Minibinder substitutions against an Asn/Gln amidotransferase domain-containing protein

The target is an Asn/Gln amidotransferase domain-containing protein from a Deltaproteobacteria bacterium.

Target sequence: MAAWIFEFVADVLEQRTDLDKLEARGTVRLALKEAGLDARTVTGEQMQVMLEKVMPNEIRSRGVDDPDGVCTGIVTALKESDLESSAGEGESPESIFRRLAQG

Starting binder sequence: SEEEEERKRELAKALKALLDRYGEDKEVTREEVVEFLETFVEYSPDFDEVDVEQAIRYLDTDEEKLFRYLEWWLEYLEDD

This is the structural model for those sequences.
């Protein structure tokens, strides 16, 4: 269960397209691989970049009718989910940044 | 890693052999496909049990559709 961001994006892609679950998951994995990312460790920010830069071409090749619109919709859904989680319990971005600066 | 790359190559070879047998004579049993899928997930960190469960479901309902997806898995393995 380390890949909740991957699972969320794959589920939304399945819901918003005619791709079935197997095809949606495979498409997201391929797009992440193209972006040099790992589905098990991808962050929300990394996923957003992939959805904006790589995914439109990937799903266009799978026959999705509105690739840019679908990808924008997934980004919006991901941001709303991430903001809800962060507002409730998350460490602040400043805390994360401080740790990166330490290393 | 070099070991991970070798594992991917071996999986791609096995998958290609399975696809070739299916495309020529359709002499691939359900048991062979299920065993391959379970081995595939065990040795491929990019896929998990959700993928296997869905693939087996398609094997039972739309075999041709499953094998089209397996061609895509082969491309994924070889595209690195």
């Amino acid at each position: 269960m380390a890949a909740w961001i991957f699972e969320f994006v794959a589920d939304v892609l399945e819901q918003r397209t005619d791709l079935d679950k197997l095809e949606a998951r495979g498409t997201v994995r391929l797009a992440l691989k193209e972006a040099g990312l790992d589905a098990r460790t991808v962050t929300g920010e990394q996923m957003q970049v992939m959805l904006e830069k790589v995914m439109p071409n990937e799903i266009r090749s799978r026959g999705v009718d509105d690739p840019d619109g679908v990808c924008t919709g997934i980004v919006t859904a991901l941001k709303e989910s991430d903001l809800e989680s962060s507002a409730g319990e998350g460490e602040s971005p400043e805390s994360i940044f401080r740790r990166l600066a330490q290393g | 890693s070099e070991e991970e790359e070798e594992r991917k190559r071996e999986l791609a070879k096995a998958l290609k052999a399975l696809l070739d047998r299916y495309g020529e004579d359709k002499e691939v049993t359900r048991e062979e496909v299920v065993e391959f899928l379970e081995t595939f997930v065990e040795y491929s960190p990019d896929f998990d049990e959700v993928d296997v469960e869905q693939a087996i479901r398609y094997l039972d309902t739309d075999e041709e559709k499953l094998f089209r997806y397996l061609e895509w898995w082969l491309e994924y393995l070889e595209d690195d």

All structures and binding effects described here are computed predictions, not measurements.

What happens when the starting binder takes Y58R in helix 3 and W72L in helix 4? Predicted binding is essentially unchanged, so the starting design remains the reference, the best design so far. Y58 hydrogen-bonds to target D20 and lies against it and L22; R58 forms a salt bridge with D20 and still touches L22. The smaller L72 keeps tryptophan's contact with target E23 but loses R62. A gain may be offsetting a loss, though this pair cannot show that.

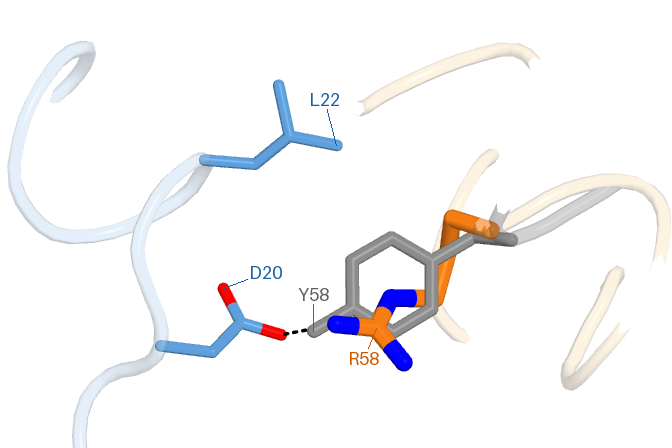
Y58R beside target D20 and L22, with the old side chain gray, the new one orange and target residues blue. Each close-up shows one of several predicted models, with close polar atoms joined by dashes; only those that persist from model to model count as bonds in the text.

How does a design with D51F in helix 3 and L77W in helix 4 compare? Its predicted binding is much weaker, and both substitutions are dropped. D51 forms salt bridges with target R25 and R29, whereas L77 has no steady contact. The variant cannot be placed reliably on the target. Losing the acid between those arginines is a likely cause, although the bulky W77 may contribute.

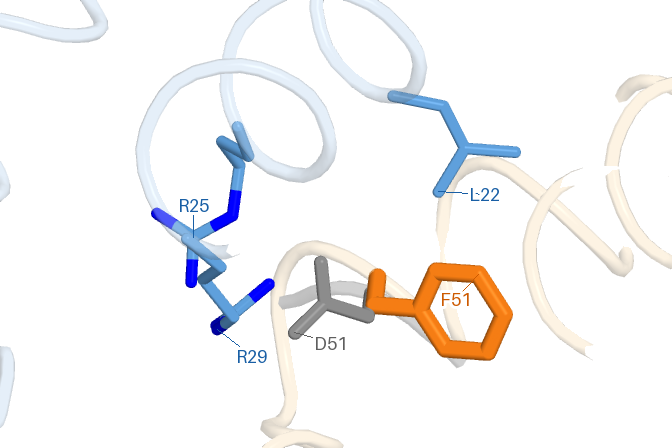
D51F laid onto the earlier design's pose, near target L22, R25 and R29.

What about D48E, in the loop before helix 3, together with Y58F? Predicted binding is weaker, and the reference stands. D48 pairs with target R25 while sitting near the like-charged E7; glutamate keeps the charge but extends its reach. Phenylalanine lacks the hydroxyl that Y58 can offer target D20. Either change could matter, and the variant's position is too uncertain to tell.

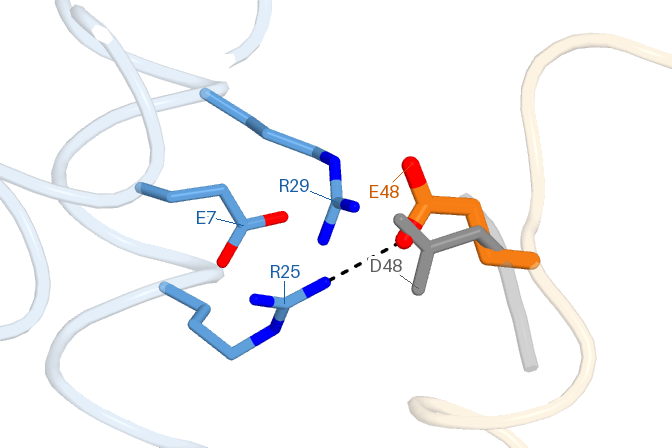
D48E with target E7, R25 and R29.

What follows from K8E in helix 1 and D80N at the binder's C-terminus? Predicted binding is stronger, and this design becomes the reference. K8 sits near target K33, so reversing its charge plausibly relieves repulsion, while D80 rests against the same lysine. Neither new residue makes a steady contact, and neither can be credited alone. Elsewhere, binder A55, K65 and W73 gain contact with target L22, E23 and R29, respectively. Binder F47 loses its packing against R29, and Y69 gives up its E23 contact and its hydrogen bond to D20.

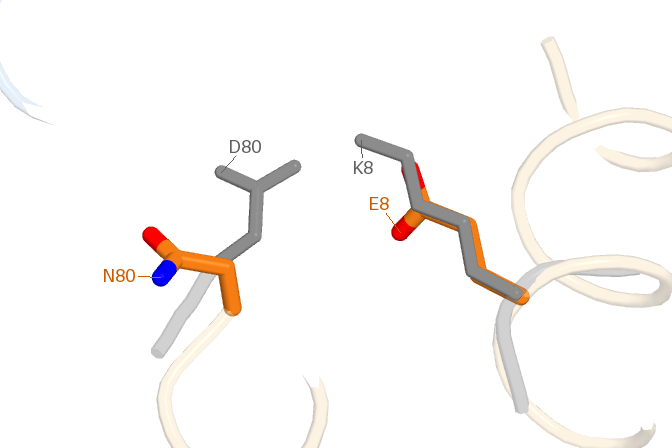
K8E and D80N, with the old binder laid onto the new pose and no target residue close enough to draw.

What does W72L do by itself in this new reference? It weakens predicted binding and is not kept. Leucine again touches target E23 but not R62, suggesting that it cannot span the surface covered by tryptophan's broad ring. Binder F47 and Y69 regain some earlier contacts, but D48 loses a salt bridge with target R29, and A55 and K65 lose their recently gained packing.

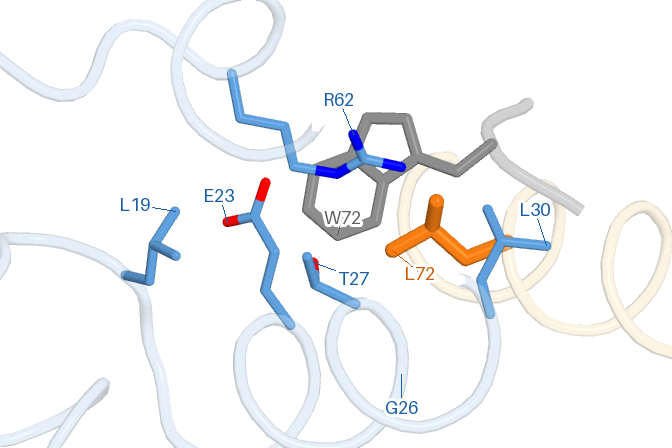
W72L among target L19, E23, G26, T27, L30 and R62.

How do K65H and W73G, both in helix 4, affect the design? Predicted binding falls sharply, and no dependable arrangement of the complex emerges, so the reference stays. K65 forms a salt bridge with target D20 and touches E23, a role that suits the shorter, mostly neutral histidine poorly. W73 covers target R29, L30 and K33; glycine removes that side chain and tends to destabilize helices. Both losses could contribute.

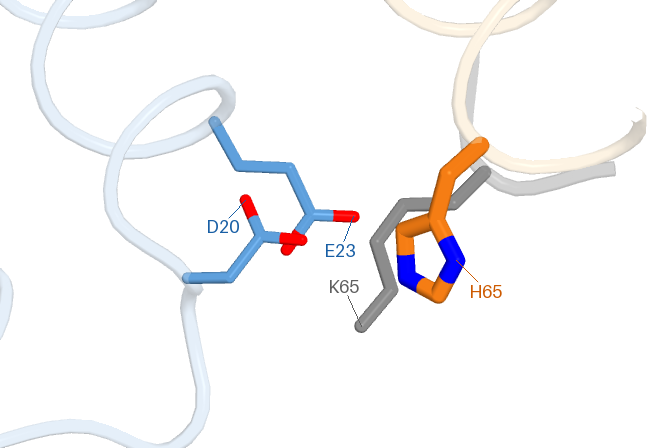
K65H next to target D20 and E23.

What is the effect of D48M in the loop and A55M in helix 3? The design is predicted to bind far more weakly and is set aside. In the reference, D48 bridges to target R25 and R29, and the small A55 sits against target L22. Methionine removes the charge at one site and may crowd the other, but without a trustworthy model of the complex these remain inferences.

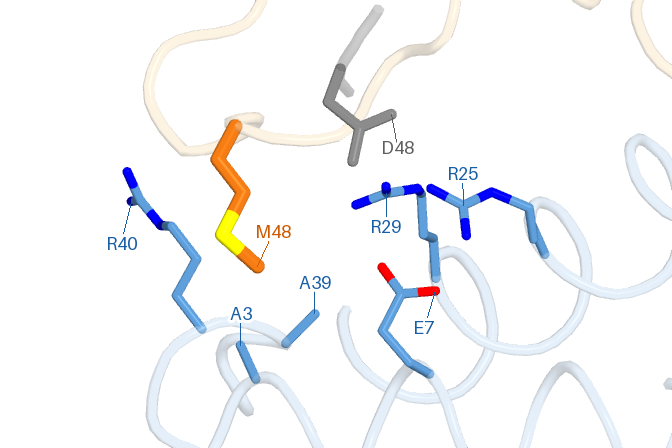
D48M laid onto the earlier design's pose, with target A3, E7, R25, R29, A39 and R40.

Where does the helix 4 pair L66M and W73F leave the binder? Predicted binding is much weaker, with no settled placement on the target, and neither substitution is retained. L66 only grazes target L22, while W73 lies across R29, L30 and K33. Phenylalanine is aromatic but may be too small to cover that patch. This would fit the glycine result, although W73 is not changed alone in either design.

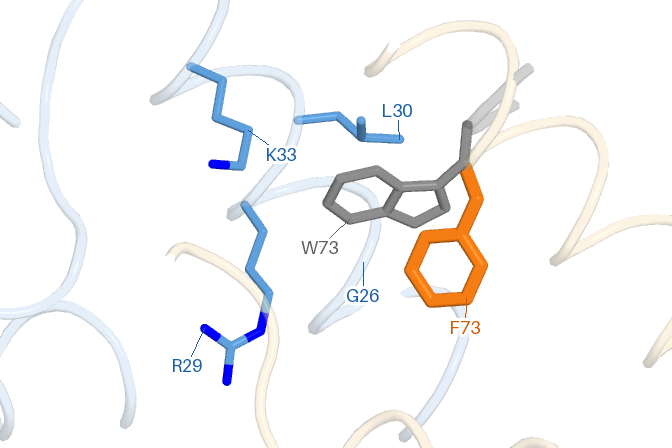
W73F laid onto the earlier design's pose, facing target G26, R29, L30 and K33.

How does the binder respond to F47Q in the loop and Y76W in helix 4? A large drop in predicted binding leaves the reference in place. F47 merely brushes target R29, and Y76 nestles against target L30 and K33. The larger tryptophan may fit badly there, or glutamine may leave the loop less well supported. The modelled complex is too doubtful to separate these possibilities.

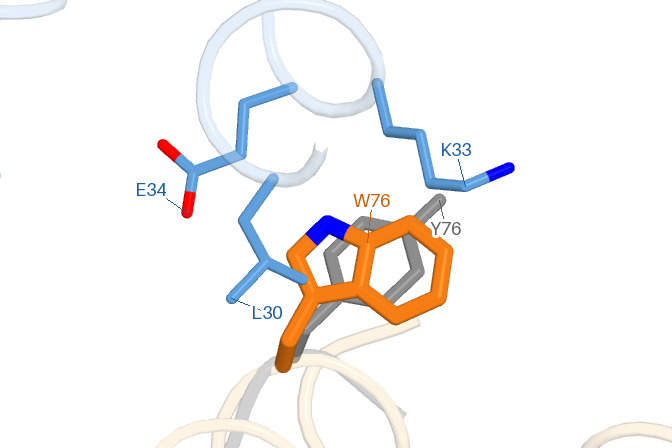
Y76W laid onto the earlier design's pose, near target L30, K33 and E34.

What happens when Y58R is paired with K65R? Predicted binding strengthens, and both are carried forward in a new reference. R58 trades tyrosine's hydrogen bond and packing for a salt bridge with target D20. Where K65 forms a salt bridge only with D20, R65 pairs with both D20 and E23, lies against them and hydrogen-bonds to the backbone of target D18. Binder Y69 also regains contact with E23. Arginine's broad charged tip seems well suited to this acidic patch, though the gain belongs to the pair.

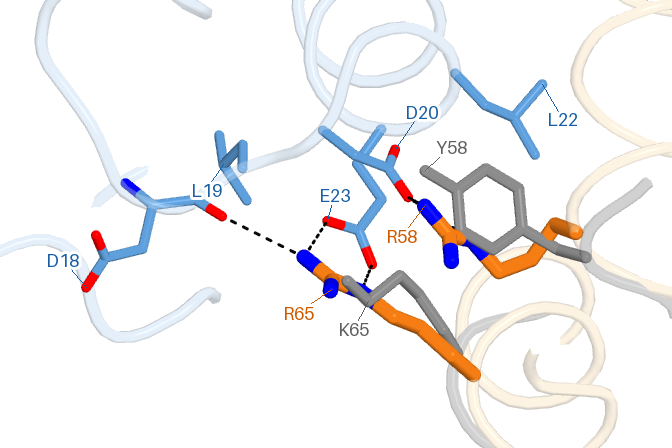
K65R and Y58R with target D18, L19, D20, L22 and E23.

With those arginines present, what does W72L do? Predicted binding is much weaker, so tryptophan stays. This time leucine touches target L30 and R62 but loses E23. The contact that disappears is different, yet the inference is the same: the smaller side chain does not reach E23 and R62 together.

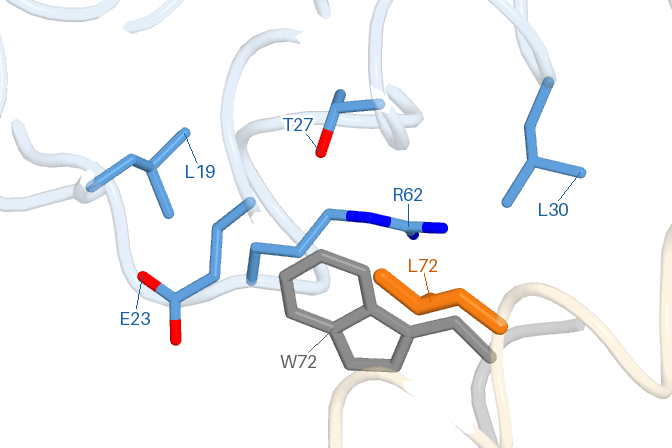
W72L with target L19, E23, T27, L30 and R62.

And if W72L is accompanied by K26L, in a binder loop? This design too has far weaker predicted binding and is discarded. Neither lysine nor leucine at binder position 26 contacts the target steadily. L72 retains only target R62, and a salt bridge that binder E8 makes with target K33 in the reference disappears. W72L alone causes a large loss, so K26L need not be responsible.

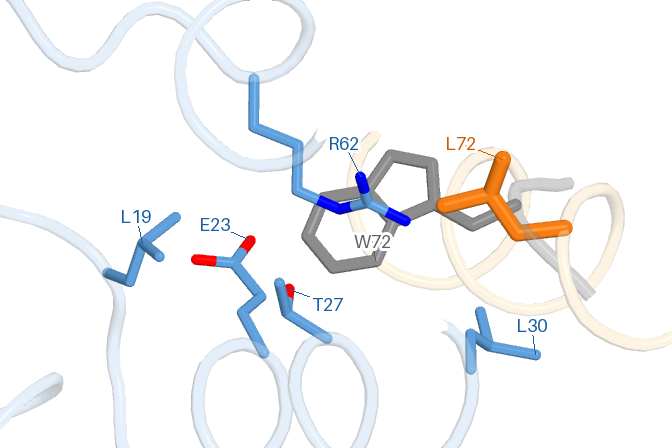
W72L shown against target L19, E23, T27, L30 and R62.

What comes of D51N alone, in helix 3? Predicted binding weakens greatly, and D51 is kept. Asparagine has nearly the shape of aspartate but no charge. It hydrogen-bonds to target R25 and touches L22, while the salt bridges to R25 and R29 vanish. Nearby, binder V50 loses contact with R25 and A55 with L22. This single substitution strongly suggests that the negative charge itself matters.

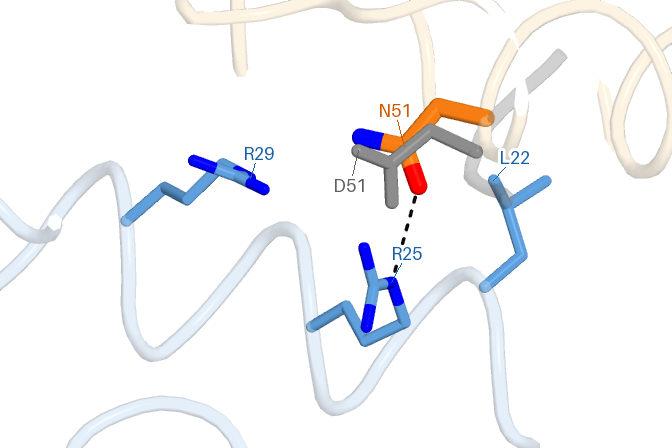
D51N beside target L22, R25 and R29.

How do D51Q and Q54E fare together in the same helix? They give much weaker predicted binding, leaving the reference unchanged. Q51 touches target L22 and hydrogen-bonds to R29 in place of the salt bridges. E54 keeps glutamine's contact with L22 but loses target K21, and binder R65 no longer lies against D20. An acid one helical turn away apparently cannot stand in for D51.

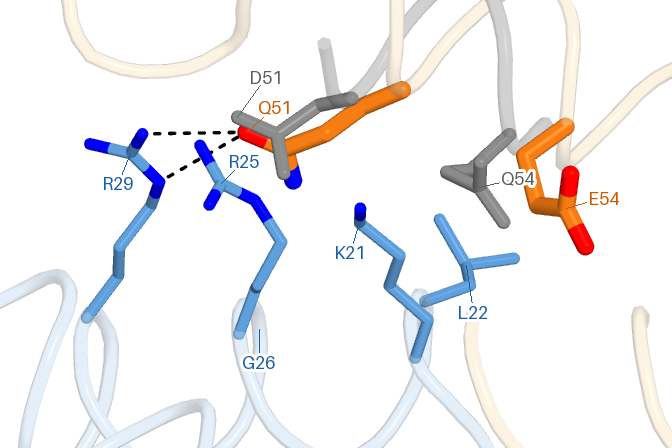
D51Q and Q54E with target K21, L22, R25, G26 and R29.

What does a positive charge at that site, Q54K, bring? Predicted binding is far weaker, and the substitution is rejected. Q54 rests against target K21 and L22, whereas the lysine variant has no reliable bound position. Repulsion from K21 is a reasonable guess. Since the glutamate design also fares poorly, albeit with another substitution, neutral glutamine remains the best-supported choice.

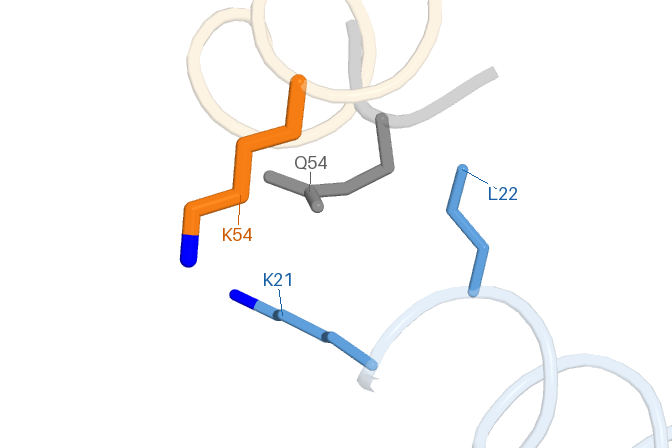
Q54K next to target K21 and L22.

What is the result of F40M in helix 2? Predicted binding is stronger, making this design the reference. Neither side chain touches the target steadily, and the only contact change is that binder Y69 leaves target E23. The contacts do not explain the gain; an adjustment within the binder's own fold is one possibility.

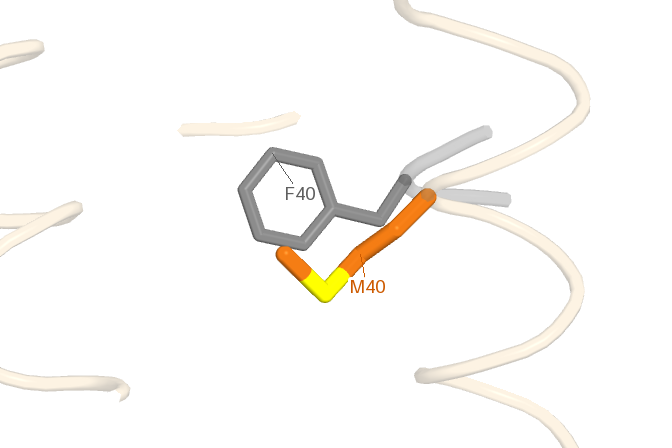
F40M, with no target residue close enough to draw.

How does W72L behave alongside M40? Once more, predicted binding is much weaker, and the reference holds. L72 keeps target R62 but not E23. Other contacts go too: binder D46 loses a salt bridge with target K33, R65 its packing against D20, and W73 its contact with R29. The tryptophan may therefore help seat the wider interface.

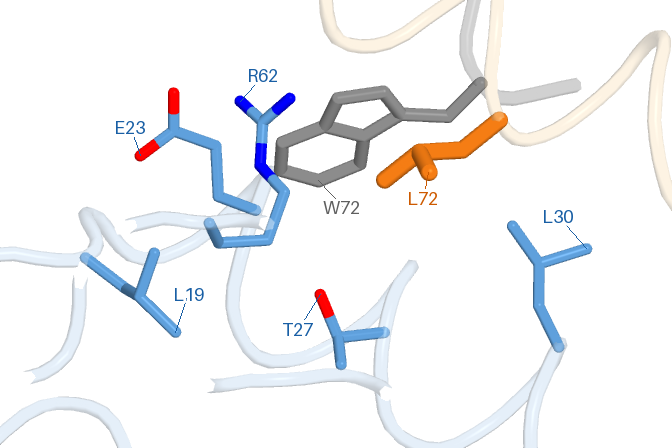
W72L near target L19, E23, T27, L30 and R62.

What if W72L is combined with D79A, near the end of helix 4? The outcome is a steep loss of predicted binding, and neither is adopted. Position 79 makes no steady target contact before or after. L72 only skims target L30 and R62, and binder W73 comes away from target K33. As before, reduced coverage at position 72 is the likelier explanation.

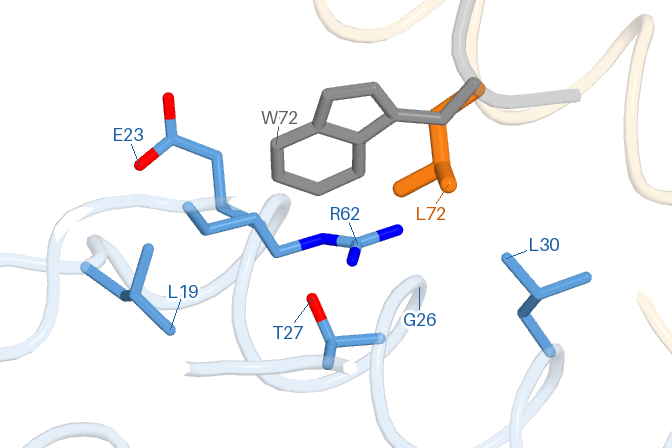
W72L surrounded by target L19, E23, G26, T27, L30 and R62.

The best design overall carries K8E, F40M, Y58R, K65R and D80N. Its interface is modelled with confidence, and its predicted binding is much stronger than that of the starting binder.

Final binder sequence: SEEEEERERELAKALKALLDRYGEDKEVTREEVVEFLETMVEYSPDFDEVDVEQAIRRLDTDEERLFRYLEWWLEYLEDN

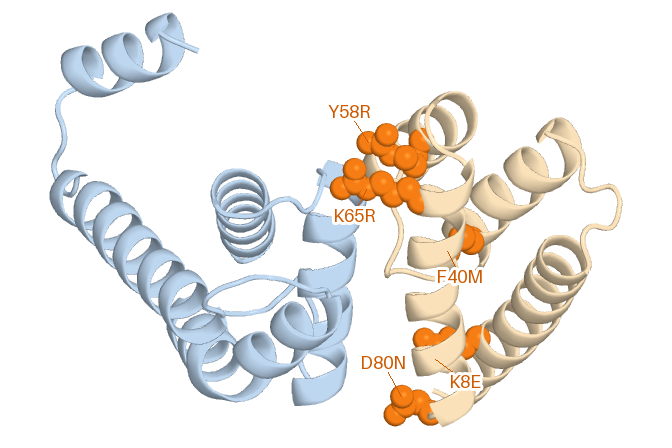
The whole final complex, with the target pale blue, the binder pale orange and side chains that differ from the start as orange spheres.

For this target, the predictions favor matching each charged patch with the opposite charge. Target R25 and R29 want acids at binder positions 48 and 51, with the clearest evidence for D51. The acidic patch at target D20 and E23 favors the pair R58 and R65. Near target K33, binder E8 and D46 form salt bridges in the final model.

The predictions also favor broad aromatic side chains along helix 4: W72 across target E23 and R62, W73 over R29, L30 and K33, and Y76 against L30 and K33. Of these, only W72 is tested alone. Around target K21 and L22, they favor keeping the neutral Q54 and small A55, while M40 helps without a steady contact. They argue against neutralizing D51, placing lysine at position 54 or shrinking W72 to leucine, and, less directly, against smaller residues at position 73 or a lysine at position 8.